The binder covers a largely nonpolar patch on a VapC45 PIN-like domain protein from Acidobacteriaceae, where a loop lies beside the face of a helix and charged side chains line the rim.

Target sequence: MGDAQGQGCIEQIVFFLDENHCGNKHLHAVFQELKIDYEKHTDHFPRGIEDTVWLPIVAKHGWIVLTADARIRLNALERQAIKRNKLRFFYFSRNDFGGAEMGTILRRALPRMVELSQTQAPPFAASISRNSDVTLRDTSEDL

The starting design is a minibinder of 70 residues: LEEILREAAAAPDNDRKASLFMKFLVEGLQERPSEEFERLAADFFRRHAGRFSPSVRAFARDFMREYLFQ

Structure prediction before any mutation:
């Protein structure tokens, strides 16, 4: 299955929708339309599980986190988890985007998100704006 | 590490119990699992996983199989 050494540039990209996004069917439709694999918090973790617990598990699978809350990257425990586990994070730049609006934004942003995930060394956090701009906000030096 | 399992065993809330068990698994992986760690994980799962939701139970079992018992 995997080549432990000399592995090629082809990575299976799998996004992980955090607890706040698991019910947003508009996001599901985008991943499905664009044929990009994704996983959901509620399929794997109990409600209320601590970020310091599920983030290392997600990291072990190599999944790329999509979250609505920029404050996650500012939380000291969360920043440590991102750095220690070399996580790749994307977040919508505002908490008040509507569910359908997030789907529209994501549809346009997702190709860039995939490209960045394949080219930018983890750990990183990048924002997704209303205009679907994907902007790198934090790298290993910042975390 | 054994302190986390004691807390998990005592937790009355099923989601809390599952969360603490997953914490135990994660921390054990960071410390290089031993045969004792694997036995404690398997014993706890056998005794308590019936209280987890089906999806969480399946994920925990698959996680242990993939990362602990290999």

Its second and fourth helices rest against the target's loop around Phe45 and Pro46 and the helix carrying Val53, Ile57 and His61. Every structure and effect described here comes from computed models and their comparison, with nothing measured. Mutations are always in the binder, and each variant is compared with the reference, the best design so far.

## Three substitutions across two helices

What does R16Y+V26Q+F63Y do to the starting design? The variant is predicted to bind far more weakly, with no reliable placement on the target. In the reference, Arg16 forms a salt bridge with target Glu50, while Val26 and Phe63 flank target Ile57. Removing a charge pair and adding polar groups to nonpolar contacts could both be costly.

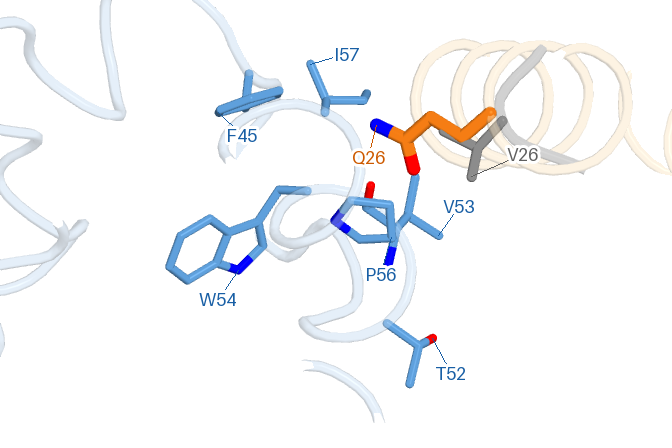
V26Q overlaid on the reference pose near target Val53, Pro56 and Ile57, with the old side chain gray, the new one orange and target residues blue. Only one of the repeated predictions is pictured each time, with dashes for its possible hydrogen bonds; the text counts only contacts that most of the models share.

## A hydroxyl in the third helix

Does F45Y, on the binder's third helix, matter? It is predicted to bind more weakly. Neither ring touches the target consistently, yet binder Phe63 loses contact with target Lys60, and binder Tyr67 loses its hydrogen bond to that lysine's backbone. The effect seems indirect, perhaps through the packing of the binder's helices.

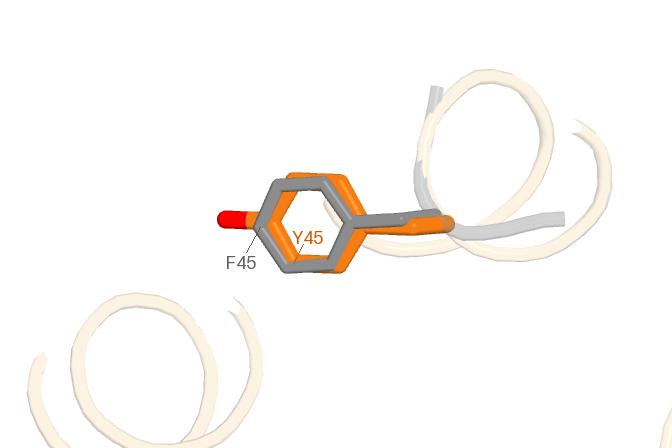
F45Y in the binder, with no target residue near enough to show.

## Arginine and aspartate

How does K23R+S55D fare? Predicted binding is much weaker, and the pose becomes uncertain. Lys23 originally lies against target Val53, and Ser55 grazes target Thr42 and Asp43. An aspartate there might repel Asp43, though the arginine could also be responsible.

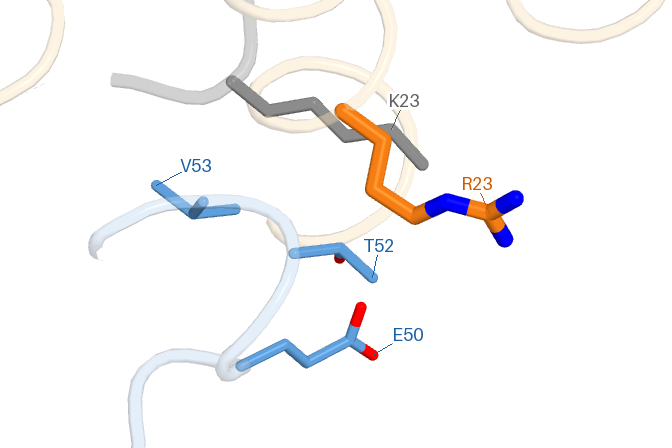
K23R beside target Glu50, Thr52 and Val53.

## Nonpolar groups for two acids

And D15F+K23R+E66V? This variant is expected to bind far more weakly and has no dependable pose. Asp15 had rested on target Pro46 and paired with Arg47, a charge interaction phenylalanine cannot make. Glu66 only brushed target His61, and with Lys23 also changed, the cause stays open.

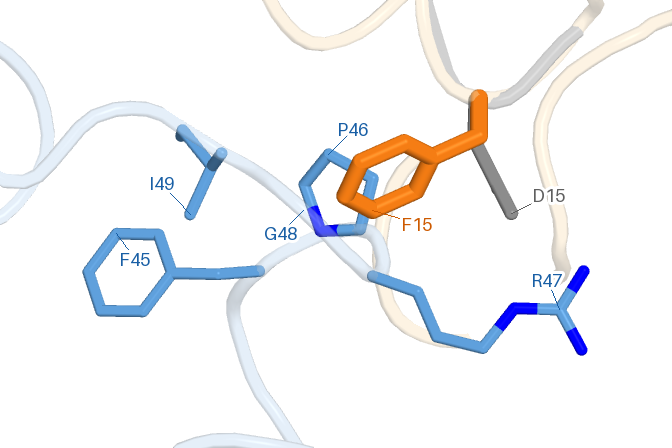
D15F overlaid on the reference pose by target Pro46 and Arg47.

## Histidine at position 29

What follows from L29H alone? The model predicts weaker binding. Leu29 packs against target Lys60, whereas histidine finds no steady partner, and the Phe63 contact and Tyr67 hydrogen bond to that lysine also disappear. Leucine probably suits the hydrocarbon stem of lysine better than a polar ring does.

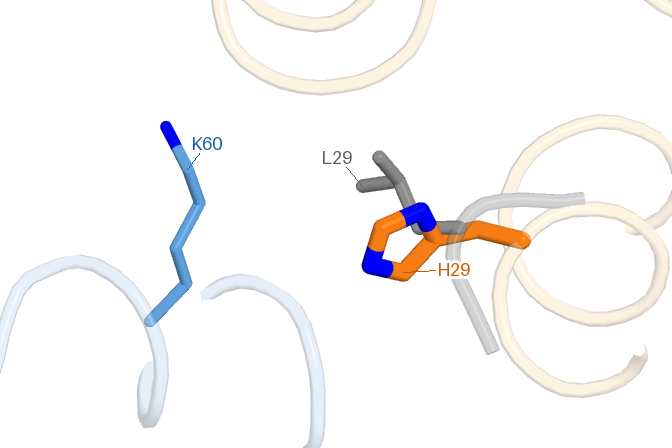
L29H next to target Lys60.

## Two lysines and an alanine

What about A18K+V56A+Y67K? Binding is predicted to weaken greatly, leaving no trustworthy pose. Binder Ala18 and Val56 both covered target Pro46, with Val56 also touching Phe45. Lysine may crowd this loop while alanine leaves a gap, and Lys67 puts a positive charge where tyrosine met target Lys60.

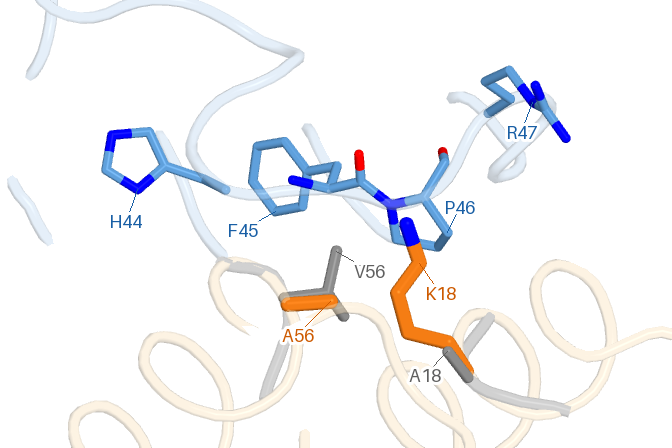
V56A and A18K overlaid on the reference pose around target Phe45 and Pro46.

## Asparagine and threonine

How does the binder respond to R16N+F59T? It is predicted to bind much more weakly, without a settled position. Phe59 had nestled among target His44, Phe45, Ile57 and His61, a space threonine is probably too small to fill. Asparagine also gives up the charge that paired with target Glu50.

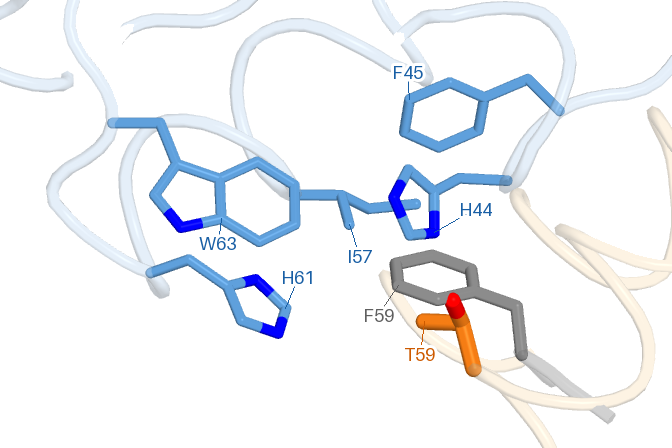
F59T overlaid on the reference pose among target His44, Phe45, Ile57 and His61.

## Positions 22, 55 and 59

Where does M22E+S55H+F59Y lead? Far weaker binding is predicted, and no clear pose emerges. Met22 sat against target Phe45, Pro46 and Ile49, where burying a carboxylate should be expensive. That is a plausible cause, although the larger side chains at 55 and 59 may contribute.

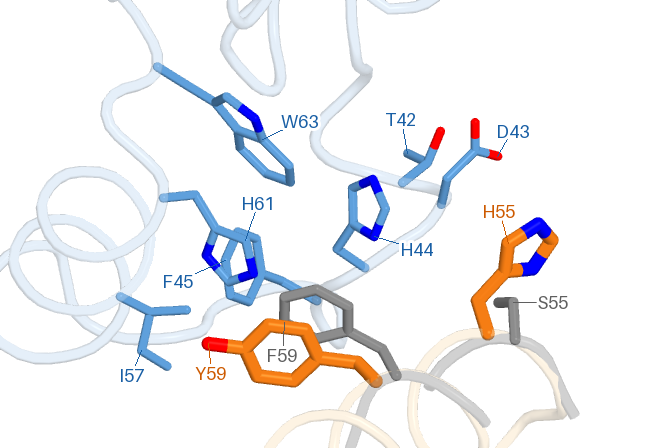
F59Y and S55H overlaid on the reference pose near target Asp43, His44 and His61.

## Glutamate, arginine and histidine

What is the effect of D15E+K23R+Y67H? The prediction is much weaker binding, with an unresolved pose. The original residues touched target Pro46 and Arg47, Val53, and Lys60, respectively. Every variant containing K23R has lost its pose, which casts suspicion on arginine beside Val53, but it is never tested alone.

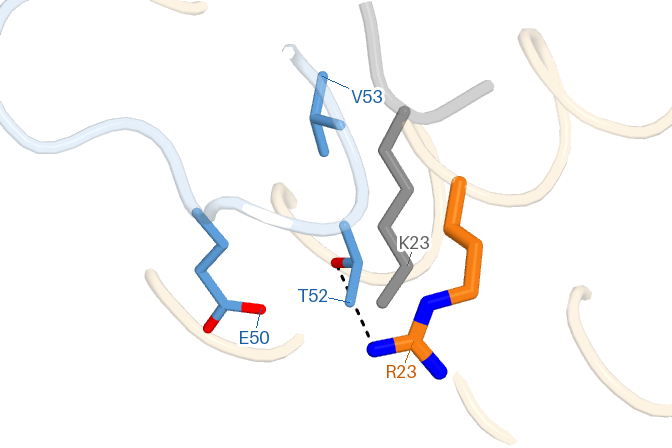
K23R with target Glu50, Thr52 and Val53.

## Exchanging the acids

Does D15E+E66D, which preserves both charges, make a difference? It is predicted to bind more weakly. Glu15 hydrogen-bonds to the backbone of target Arg47, replacing the salt bridge and the Pro46 packing, while Asp66 has no steady contact. Binder Met22 also slips off Pro46, and Phe63 off Lys60, suggesting that length matters as well as charge.

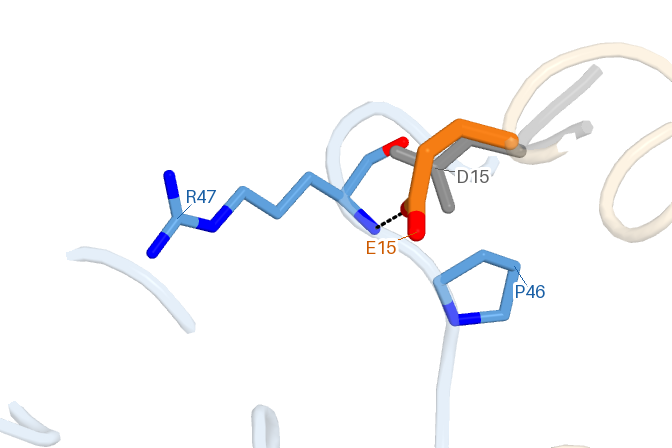
D15E beside target Pro46 and Arg47.

## Tyrosine, valine and glutamine

What happens with R16Y+F59V+E66Q? The variant should bind far more weakly, according to the model, which cannot place it reliably. Valine is nonpolar but lacks the reach of Phe59 between target His44 and Ile57. As with F59T, however, Arg16 and its salt bridge are removed too, so the effects cannot be separated.

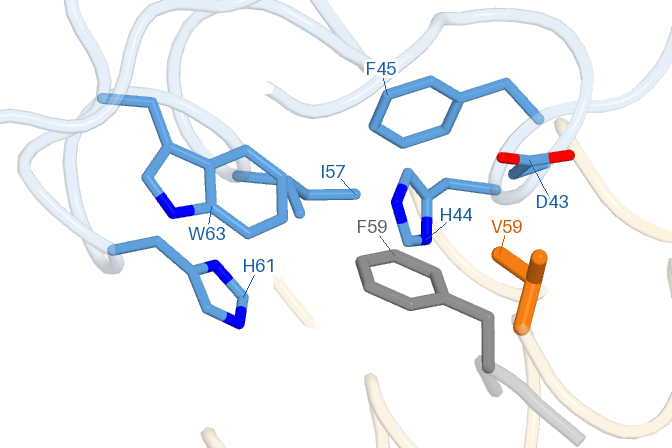
F59V overlaid on the reference pose among target His44, Phe45, Ile57 and His61.

## Two changes along the second helix

How about S19D+V26A? Predicted binding falls sharply, and the pose is no longer credible. Aspartate brings a charge to where Ser19 met target Ile49, while alanine offers less surface than Val26 to target Val53, Pro56 and Ile57. Either could disrupt nonpolar packing.

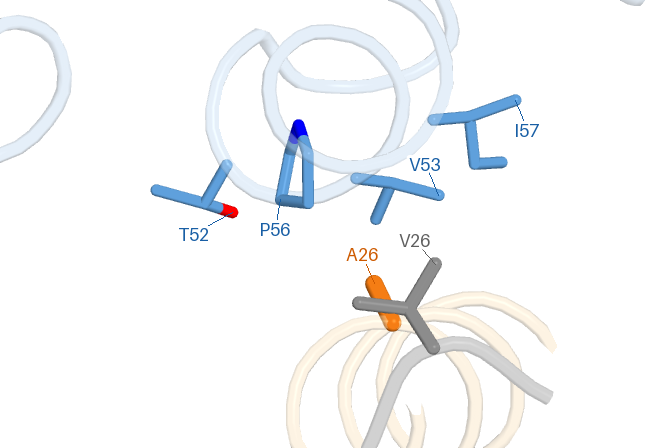
V26A facing target Val53, Pro56 and Ile57.

## An amide, a phenol and a leucine

What comes of S19N+F59Y+F63L? The variant is predicted to bind more weakly. Asn19 adds target Pro46 to its Ile49 contact, and Tyr59 trades target Phe45 for Trp63 and hydrogen-bonds to His61. But Leu63 keeps only Ile57, letting go of Lys60 and His61, while binder Met22 leaves Pro46 and Tyr67 loses its hydrogen bond. The losses apparently outweigh the gains.

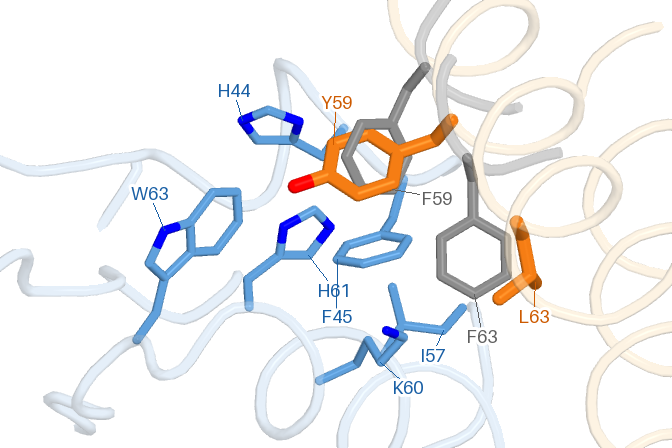
F59Y and F63L near target Ile57, Lys60, His61 and Trp63.

## Phenylalanine at position 22

What does M22F do by itself? It is predicted to bind far more tightly and becomes the reference. Phe22 keeps methionine's contacts with target Phe45, Pro46 and Ile49 and extends to Ile57, while binder Phe59 gains target Trp63. A broad, rigid ring seems to fill the space between loop and helix better than a flexible chain.

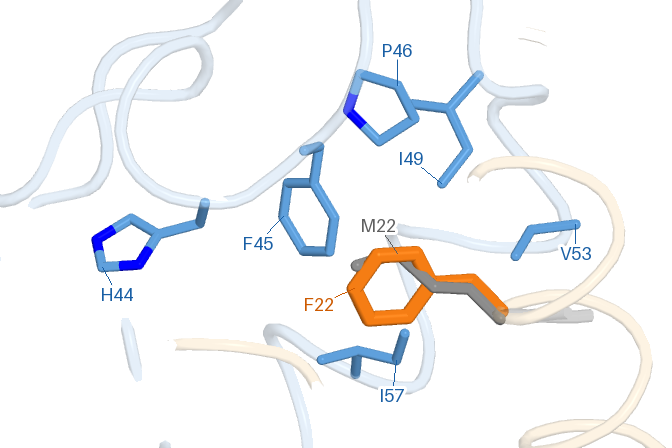
M22F among target Phe45, Pro46, Ile49 and Ile57.

## Positions 17, 30 and 67

With Phe22 in place, how does K17A+Q30E+Y67F compare? Tighter binding is predicted, and all three mutations carry forward. Gln30 only skimmed target Arg84, but glutamate forms a salt bridge with it. Phe67 gives up the hydrogen bond to target Lys60 yet packs against both Lys60 and His61. Position 17 makes no steady contact either way, so the other two are likelier contributors, though neither is isolated.

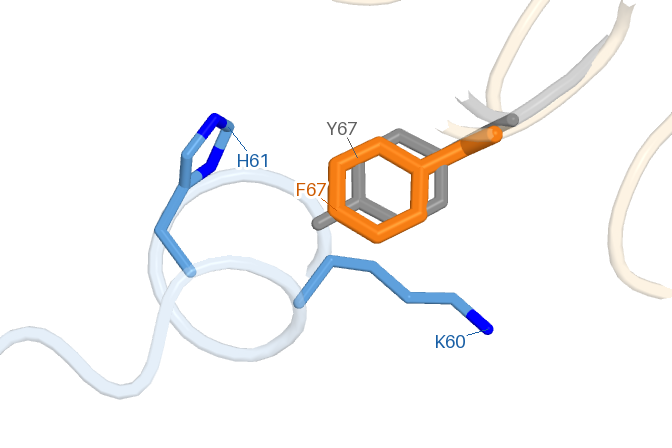
Y67F beside target Lys60 and His61.

## Isoleucine and leucine

What does V26I+F63L change? Predicted binding stays about the same, so the reference stands. Ile26 exchanges target Val53 for Lys60 while keeping Pro56 and Ile57. Leu63 again touches only Ile57, and binder Glu30 loses its salt bridge. Isoleucine may be compensating for some of the missing ring's packing.

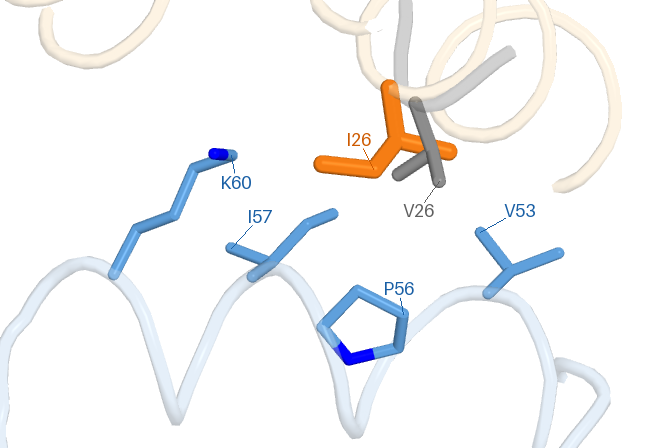
V26I near target Val53, Pro56, Ile57 and Lys60.

## The terminus and the third helix

And what of L1G+E38Q? This variant is predicted to bind more tightly and takes over as the reference. Neither position touches the target steadily, before or after. Binder Leu29 gains target Pro56, but the contacts do not explain how these mutations help.

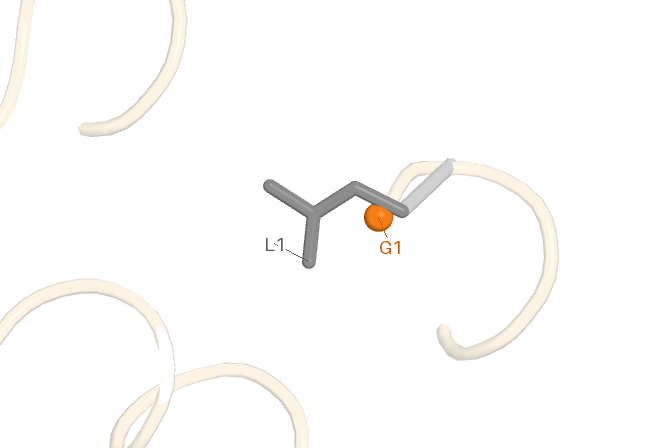
L1G, with no target residue close enough to appear.

## What the predictions favor

The best design carries L1G+K17A+M22F+Q30E+E38Q+Y67F and is predicted to bind far more tightly than the start, with a confidently modelled interface.

Final sequence: GEEILREAAAAPDNDRAASLFFKFLVEGLEERPSEEFQRLAADFFRRHAGRFSPSVRAFARDFMREFLFQ

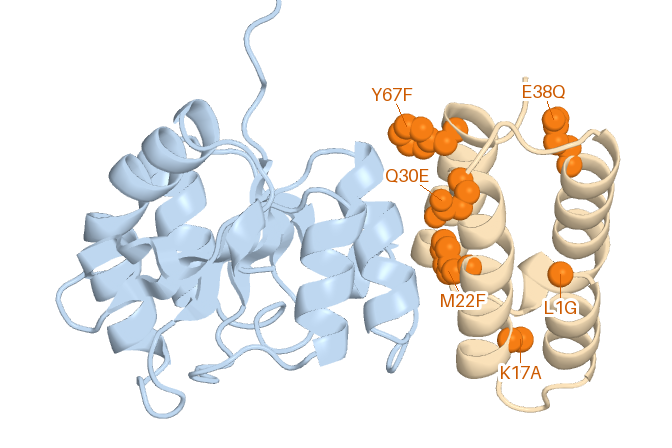
The final complex, with the target pale blue, the binder pale orange and the changed side chains as orange spheres.

The predictions favor an aromatic core. The clearest evidence is for Phe22, spanning target Phe45, Pro46, Ile49 and Ile57. Binder Phe59 sits between target His44 and His61, with Phe63 and Phe67 covering Lys60 and His61, although leucine at 63 is tolerated alongside Ile26.

Around that core, the best design keeps small Ala18 and Ser19 against the target's loop, and aliphatic Val26, Leu29 and Val56 on its nonpolar surfaces. At the rim, Glu30 pairs with target Arg84. The starting salt bridges from Asp15 and Arg16 are absent from the final model, so packing appears the steadier feature.

The models argue against histidine at binder position 29 and tyrosine at 45. More tentatively, since these changes came only in combinations, they discourage charges against the nonpolar patch, small side chains at 26, 56 or 59, and arginine at 23.